# Redesigning a nanobody against a Streptomyces phosphopantetheinyl transferase

The surface this nanobody covers is largely helical, with small hydrophobic and hydroxyl-bearing side chains lying beside an aromatic patch and a glutamate. It belongs to a 4'-phosphopantetheinyl transferase family protein from an unclassified Streptomyces.

Target sequence: ARLRHFGPLVFVPARDPGPRRGPPPGRPAVRGAAVHFSLSHSGDLVLLGLAARPLGVDVEARPAVSVADTVAGSLHPAEGGELAALPPEERPAAFARCWARKEAYLKGTGAGLAGGVARTYVGTGPAPASVPGWSLADVPVPPGFAAAVAVSVPPPLPRPE

Starting nanobody: EVQLVESGGGLVQAGGSLRLSCAASGSISDVMFWGWYRQAPGKQRVVVASISKYGDAIYSNSVKGRFTISRDNAKNTVYLQMNSLKPEDTAVYYCWLLDDDGIEYWGQGTQVTVSS

Predicted complex (target, then binder):
Amino acid sequence: ARLRHFGPLVFVPARDPGPRRGPPPGRPAVRGAAVHFSLSHSGDLVLLGLAARPLGVDVEARPAVSVADTVAGSLHPAEGGELAALPPEERPAAFARCWARKEAYLKGTGAGLAGGVARTYVGTGPAPASVPGWSLADVPVPPGFAAAVAVSVPPPLPRPE
Amino acid sequence: EVQLVESGGGLVQAGGSLRLSCAASGSISDVMFWGWYRQAPGKQRVVVASISKYGDAIYSNSVKGRFTISRDNAKNTVYLQMNSLKPEDTAVYYCWLLDDDGIEYWGQGTQVTVSS
């Protein structure tokens, strides 16, 4: 493969910045570079994500209208319904958004598709749905593509007494 | 360029079985979906079954429970096991592949004929 058009880079620092980064008495701490990465490419685009926690990224080209209809059954039933409610010319973009979100999530988890991971509702609309345990966001890319990033979210802190 | 070559078609009595194979050759990008369409005489080409790169299979209602799609990644091959064949399954069956660049590839077609 050769270097292709580089889309937006999703970058998340590997370190916790710490409350003392400003104060003069302490030395700045360099936090470990336990860096997770995920790579995706489509056409001339390459998407590289870096994060301090497990992540996945994905970029997808929009398919033809007939293809979007053919494969809608691979999505969550509500997502299939969303596609069916759109004008046909809008379905490829909505499918690509949805598929990129699912692929990013699945890459981040490392899980197989059986048993509902591919069936997690992520939505086909302008913004991804909430997915427990993960931060899921669309990544801006050139027209004709869709891209997404999923980053693992740490468990909530215990409630104070 | 990807080339798709179907095999396994033929003539079979109603109630019988056939297994179609489709082998991919050439430089293959990641496969998003792989599957089968069919075209009966005088009709539009319609989807029969598809399988995602993750193994999720979808079937048209007319073939659910009778047909099974599977793939063998080591052989770059997709299969369609067709059981309990009916005369209305008579068609040319086309292998279809969608890559992750959104490009579709089609096989040449293989004839399946189910006699009553």
């Amino acid at each position: 493969a050769r270097l292709r058009h580089f889309g937006p880079l999703v970058f998340v620092p590997a370190r916790d910045p710490g409350p003392r980064r400003g104060p003069p008495p302490g030395r700045p701490a360099v936090r470990g570079a336990a860096v997770h990465f995920s790579l995706s490419h489509s056409g001339d685009l390459v998407l590289l994500g870096l994060a301090a926690r497990p992540l996945g990224v994905d970029v997808e080209a929009r398919p033809a209208v007939s293809v979007a209809d053919t494969v809608a059954g691979s999505l969550h039933p509500a997502e299939g319904g969303e596609l069916a409610a759109l004008p046909p010319e809008e379905r490829p973009a909505a499918f690509a958004r949805c598929w990129a979100r699912k692929e990013a999530y699945l890459k981040g988890t490392g899980a197989g598709l059986a048993g509902g991971v591919a069936r997690t509702y992520v939505g086909t609309g302008p913004a991804p749905a909430s997915v427990p345990g993960w931060s899921l966001a669309d990544v801006p890319v050139p027209p004709g593509f869709a891209a997404a990033v999923a980053v693992s979210v740490p468990p909530p802190l215990p409630r104070p007494e | 360029e990807v080339q798709l070559v179907e095999s396994g078609g033929g003539l079979v009595q109603a109630g019988g079985s056939l297994r179609l194979s489709c082998a991919a050759s050439g430089s293959i990008s990641d496969v998003m979906f792989w599957g089968w369409y069919r075209q009966a005489p005088g009709k539009q080409r319609v989807v029969v079954a598809s399988i995602s790169k993750y193994g999720d299979a979808i079937y048209s209602n007319s073939v659910k429970g009778r047909f099974t799609i599977s793939r063998d990644n080591a052989k770059n091959t997709v299969y369609l096991q067709m059981n309990s064949l009916k005369p209305e399954d008579t068609a040319v069956y086309y292998c279809w592949l969608l890559d992750d660049d959104g490009i579709e590839y089609w096989g040449q077609g293989t004839q399946v004929t189910v006699s009553s």

Residues are numbered sequentially along each chain, not by an antibody scheme. Each mutant is built on the best design so far, the current lead, and compared with it. All structures and outcomes here come from computer predictions assessed at the interface, not from measurements.

1. F33Y+D56E. The binder's Phe33, in CDR1, rests against target Val71, Ser74, Phe95 and Trp99, while its Asp56, in CDR2, grazes target Ala118. The mutant is predicted to bind worse and is dropped. It has no reliable bound structure, so contacts cannot explain the loss. An added hydroxyl may suit the mostly hydrophobic patch poorly, but the longer acid could also be responsible.

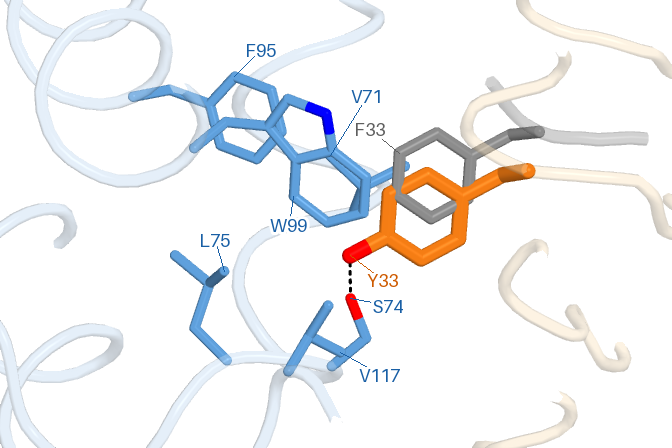
F33Y, with the old side chain in gray, the new one in orange and target residues, including Val71, Ser74, Phe95 and Trp99, in blue. In every panel, a dashed line is a polar contact in that particular model; the text counts only contacts that most of the models share.

2. Y54W+G102F. In CDR2, Tyr54 hydrogen-bonds to target Glu103 and lies against it and Leu106. Gly102, in CDR3, just reaches target Ala61. The pair is predicted to be tolerated, with no real gain, so the starting design stays. Trp54 gives up the hydrogen bond but reaches target Val117, and Phe102 spreads over target Glu60, Ala61, Pro63, Phe95 and Trp99. Elsewhere, some packing against target Val67, Thr70 and Val71 disappears, so gains and losses may cancel.

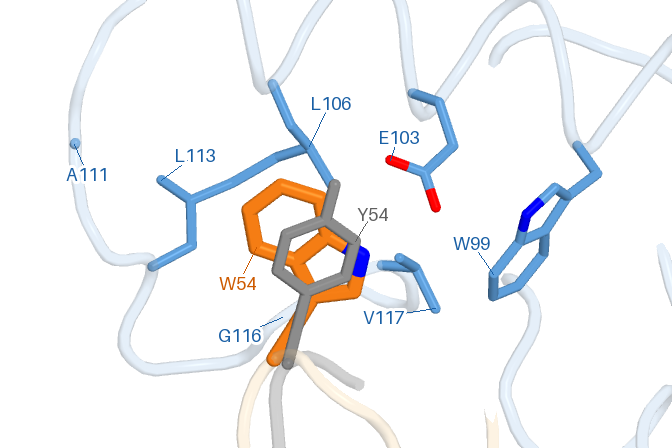
Y54W among target residues that include Glu103, Leu106 and Val117.

3. K53D+D100N. Lys53 of CDR2 forms a salt bridge with target Glu103, and Asp100 of CDR3 makes a backbone hydrogen bond to target Ser42. This mutant underperforms in silico, and its placement on the target is uncertain. The charge reversal is a plausible cause, since it would set an acid beside the target's glutamate, although neither change is tested alone.

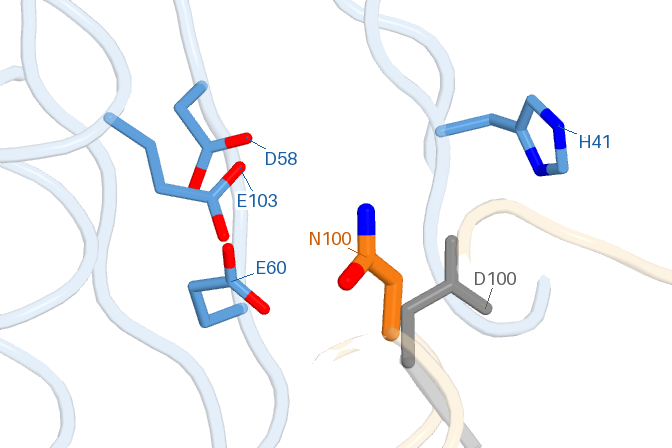
D100N with target His41, Asp58, Glu60 and Glu103.

4. L98K. Leu98, in CDR3, makes hydrophobic contact with Val67 on a target helix. With lysine there, the nanobody is a far poorer predicted binder. No trustworthy complex emerges, but the likely problem is that a charged group would lose some of its surrounding water beside a valine, which offers nothing in return.

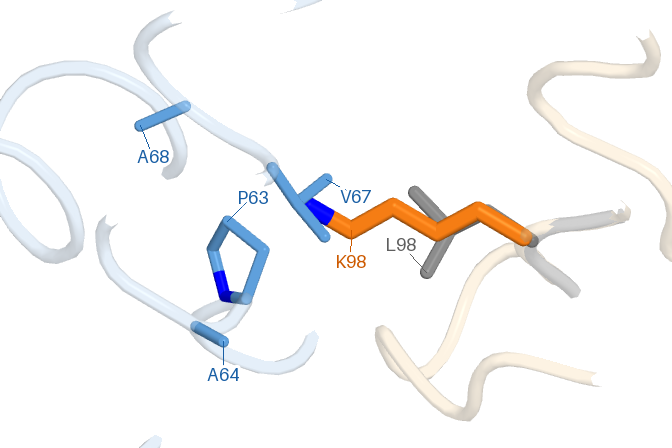
L98K laid onto the earlier design's pose, near target Pro63, Ala64, Val67 and Ala68.

5. I58T. Ile58 of CDR2 leans on target Val71, Gly73 and Ser74. The mutant outperforms the starting design in silico and becomes the current lead. Thr58 keeps only the contact with Gly73, while the binder's Asp56 gains a backbone hydrogen bond to target Ser74. Threonine is branched like isoleucine but smaller and more polar, and it may let CDR2 settle where that bond can form.

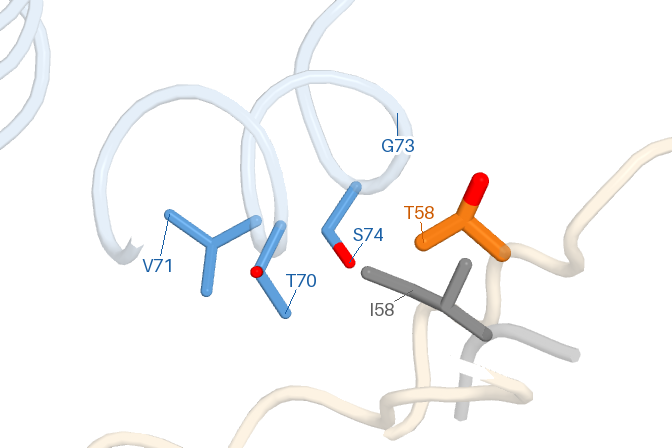
I58T beside target Thr70, Val71, Gly73 and Ser74.

6. F33T+K53G. These changes replace the binder's ring against target Val71, Ser74, Phe95 and Trp99, and its salt-bridge partner for target Glu103. Together they are predicted to be severely damaging, and the binder cannot be placed with confidence. Losing both broad hydrophobic contact and a charge pair probably leaves too little to hold it, though the share of each is unknown.

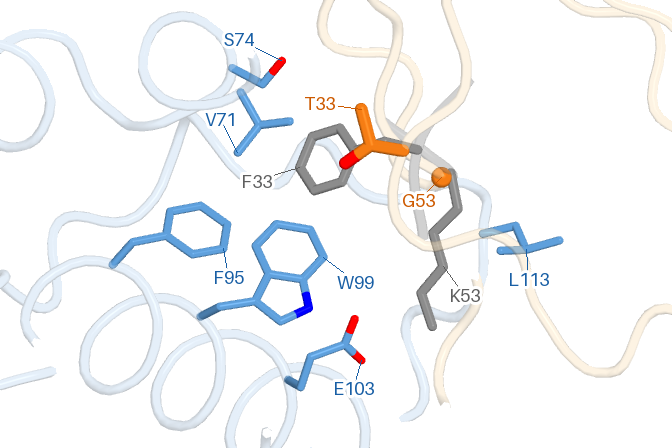
F33T+K53G laid onto the earlier design's pose, with target residues including Val71, Phe95, Trp99 and Glu103.

7. S52D. Ser52, in CDR2, only brushes target Trp99. The mutant is inferior by the score and is set aside. Asp52 finds no lasting partner, binder Tyr54 loses a contact with target Val117, and the backbone bond from binder Asp56 to target Ser74 disappears. In this pose, an unpaired carboxylate seems to unsettle its neighbors in the loop.

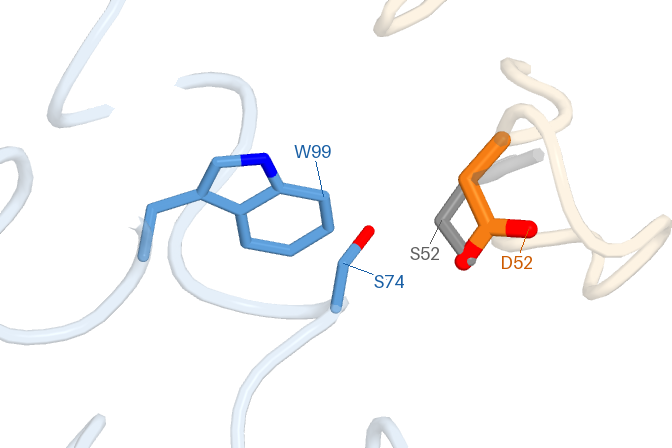
S52D next to target Ser74 and Trp99.

8. G102A. In the current lead, Gly102 of CDR3 has no consistent contact with the target. Alanine is predicted to be advantageous and is carried forward with I58T. Its methyl group meets target Ala61 and Pro63. That modest hydrophobic contact probably helps, and replacing glycine may also make the loop less flexible.

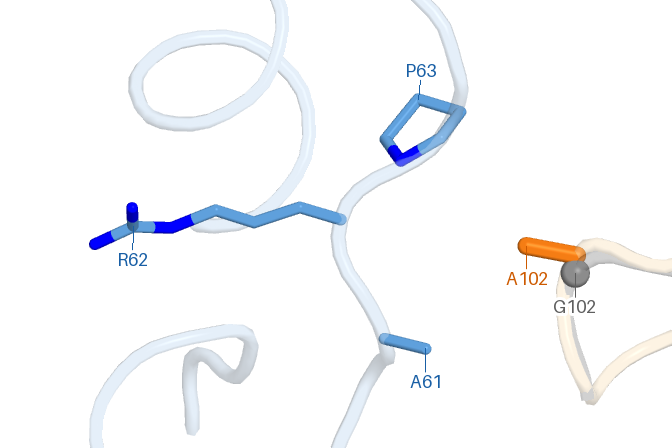
G102A with target Ala61, Arg62 and Pro63.

9. S52D. This change is now made in the lead carrying Ala102, where Ser52 lightly touches target Ser74 and Trp99. The mutant is predicted to bind worse. Asp52 only skims target Val117, and the binder loses Ser50's hydrogen bond to the target's Thr70 backbone, Tyr54's packing against target Trp99 and Asp56's backbone bond to target Ser74. Again, the acid appears to disturb CDR2 without gaining a bond of its own.

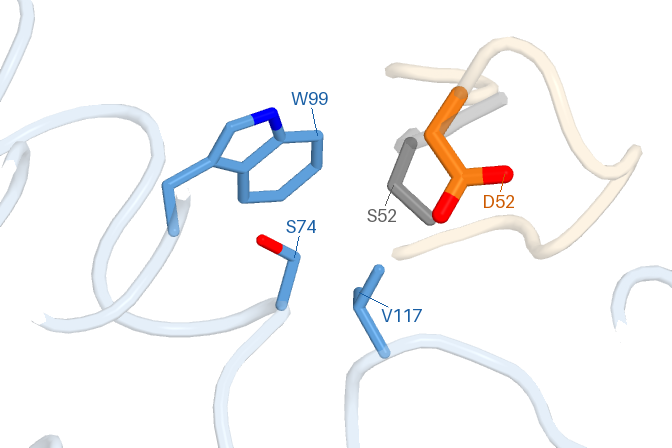
S52D with target Ser74, Trp99 and Val117.

10. F33L. Leucine replaces the CDR1 ring that sits against target Val71, Ser74, Phe95 and Trp99. The mutant underperforms by a wide margin in silico and yields no dependable pose. Because this is a single change, it shows that being hydrophobic is not enough at this position. The size and flat face of phenylalanine probably matter beside the target's own aromatic rings.

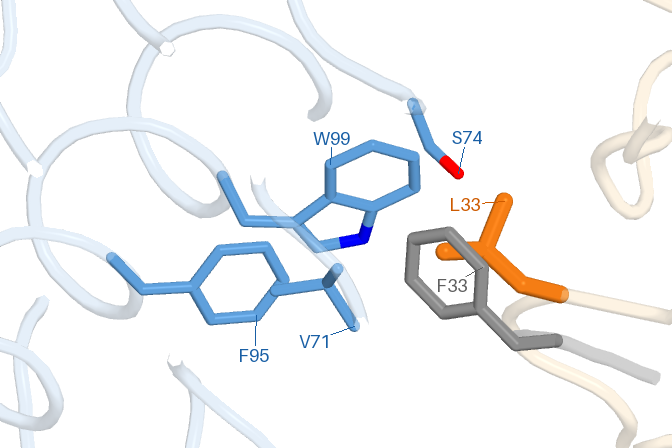
F33L facing target Val71, Ser74, Phe95 and Trp99.

11. F33Y+L98F. The binder's Phe33 occupies the patch around target Phe95 and Trp99, and its Leu98 touches target Val67. The result is a poorer predicted binder than the current lead. Tyr33 hydrogen-bonds to target Ser74 but leaves Phe95, while Phe98 reaches target Pro63 as well as Val67. Some packing is gained elsewhere, yet binder Ser50, Asp56 and Asp101 all lose hydrogen bonds to the target. The bulkier pair may nudge these polar contacts out of alignment.

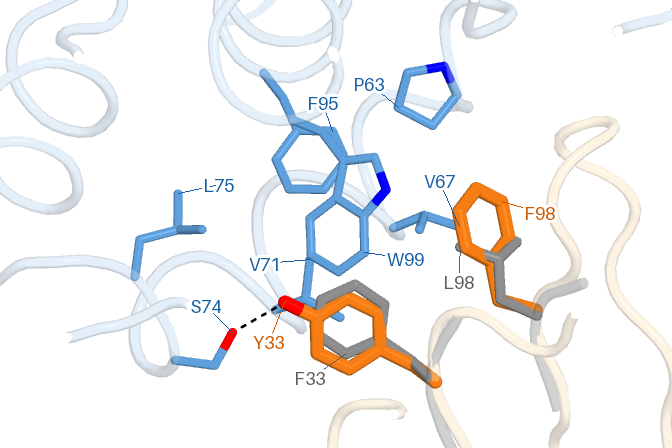
F33Y+L98F with target residues including Pro63, Val67, Ser74, Phe95 and Trp99.

12. M32L. Met32, in CDR1, lies against target Phe95 and Trp99. The change is predicted to be damaging. Leu32 holds on to Trp99 but loses Phe95, and new contacts from binder Lys53 to target Trp99 and binder Asp56 to target Val117 do not make up the difference. Methionine's longer, unbranched chain probably follows the aromatic surface more closely.

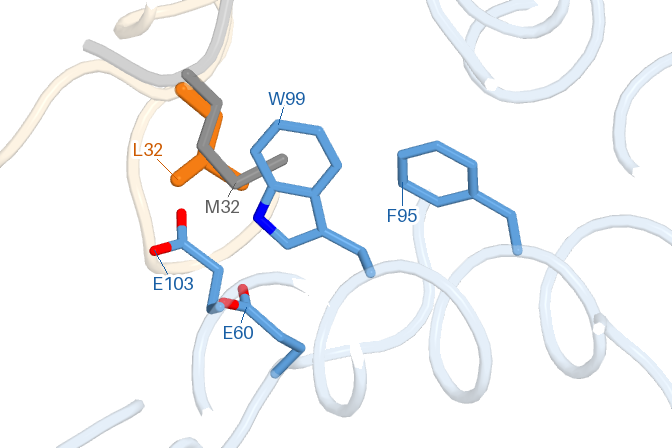
M32L near target Glu60, Phe95, Trp99 and Glu103.

13. S52V+T58A. Both changes fall in CDR2, where Ser52 makes glancing contact with target Ser74 and Trp99, and Thr58 rests on target Gly73. The mutant is far inferior by the score, with no convincing bound arrangement. Such light contacts do not explain so large a drop. Valine may crowd the loop, or alanine may leave it unsupported.

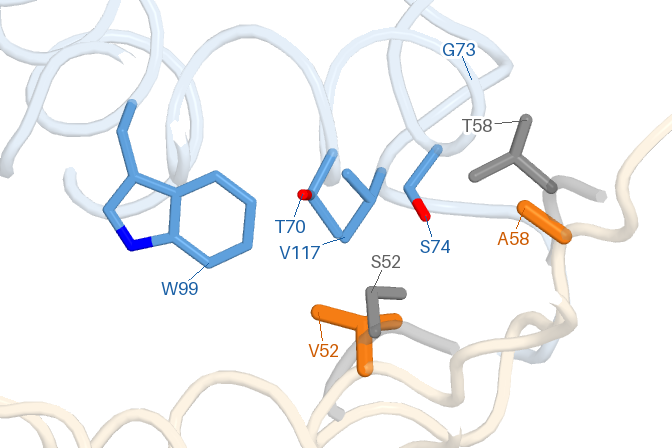
S52V+T58A with target Thr70, Gly73, Ser74, Trp99 and Val117.

14. F33V+W96L. The binder's Phe33 contacts the target's aromatic patch, and its Trp96, in CDR3, covers target Val67, Thr70 and Val71. This mutant is predicted to bind much worse, and no reliable pose is found. Smaller aliphatic side chains probably cannot fill the space the rings leave. Since F33L alone is also very costly, the result says little about position 96 itself.

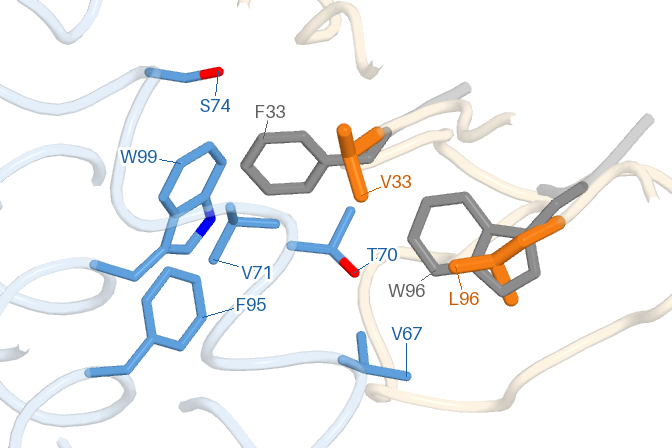
F33V+W96L with target residues including Val67, Thr70, Val71, Phe95 and Trp99.

15. S52D+E104Q. Binder Ser52 sits at the edge of target Ser74 and Trp99, and Glu104, in CDR3, lies against target Val67. The pair outperforms the current lead in silico, and both changes are kept. The pose shifts: Asp52 packs against target Val117 and hydrogen-bonds to its backbone, while Gln104 keeps the Val67 contact and bonds to target Ser66 and Thr70. Binder Phe33 trades target Phe95 for Val117, and binder Ser50 bonds to target Ser74. In the framework, Tyr37 moves its hydrogen bond to the backbone of target Thr70, and Val47 loses touch with that residue. S52D alone scores worse in this same lead, so E104Q makes the difference, perhaps by favoring a pose that gives the aspartate a partner. Whether E104Q would help alone is untested.

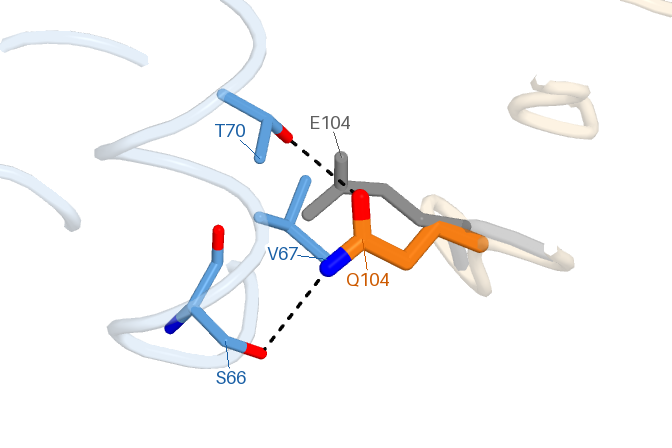
E104Q with target Ser66, Val67 and Thr70, the old binder laid onto the new pose.

16. S50N+W96F. Ser50 of CDR2 hydrogen-bonds to target Ser74, and Trp96 of CDR3 now sits on target Thr70 and Val71. The mutant is a better predicted binder and becomes the current lead. Asn50 keeps the hydrogen bond and adds packing against Ser74, Phe96 retains tryptophan's partners, and binder Phe33 reaches target Leu75, although binder Tyr54 loses target Ala111. A smaller ring and a longer polar side chain may fit the helix more snugly, but their effects cannot be separated.

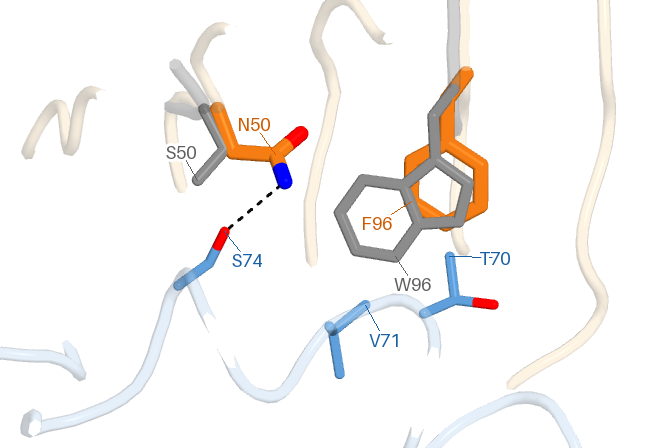
S50N+W96F beside target Thr70, Val71 and Ser74.

That last mutant is the best design overall, carrying S50N+S52D+I58T+W96F+G102A+E104Q. It is predicted to bind far better than the starting nanobody, and its interface is modelled with confidence.

Final nanobody: EVQLVESGGGLVQAGGSLRLSCAASGSISDVMFWGWYRQAPGKQRVVVANIDKYGDATYSNSVKGRFTISRDNAKNTVYLQMNSLKPEDTAVYYCFLLDDDAIQYWGQGTQVTVSS

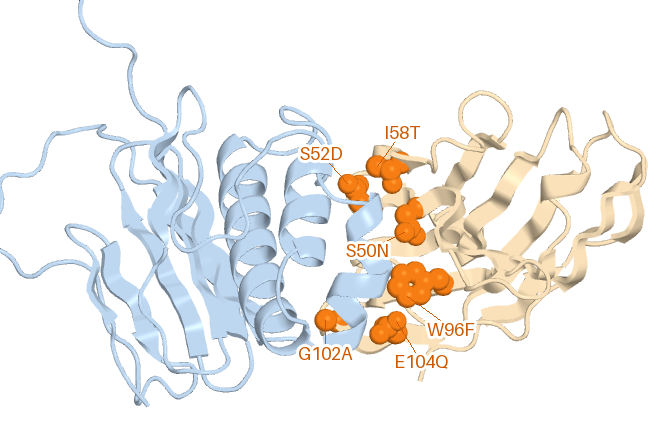
The whole final complex, with the target in pale blue, the binder in pale orange and the side chains that differ from the start as orange spheres.

The predictions favor a hydrophobic center built on the binder's Phe33, which in the final design touches target Val71, Ser74, Leu75, Trp99 and Val117. Every mutant that replaces it scores worse, though only leucine is tested alone. Around it, they favor flexible Met32 against target Trp99, an aromatic ring at position 96 over target Thr70 and Val71, and nonpolar Leu98 on target Val67. At the margins, threonine is preferred to isoleucine at binder position 58, and alanine to glycine at 102.

Polar groups are favored where they have partners. The binder's Lys53 and Tyr54 engage target Glu103, its Asp56 pairs with target Arg119, and its Asn50 and Gln104 offer neutral amides to the hydroxyls of the target helix. Framework Tyr37 and Trp106 also rest on target Thr70. Aspartate at binder position 52 appears in an improved design only alongside Gln104, where it bonds to the backbone of target Val117.

The predictions argue against leucine at binder position 32 or 33, lysine at 98 and an unpartnered acid at 52. Less certainly, because those changes come only in pairs, they also discourage giving up the positive charge at 53 or combining valine at 52 with alanine at 58.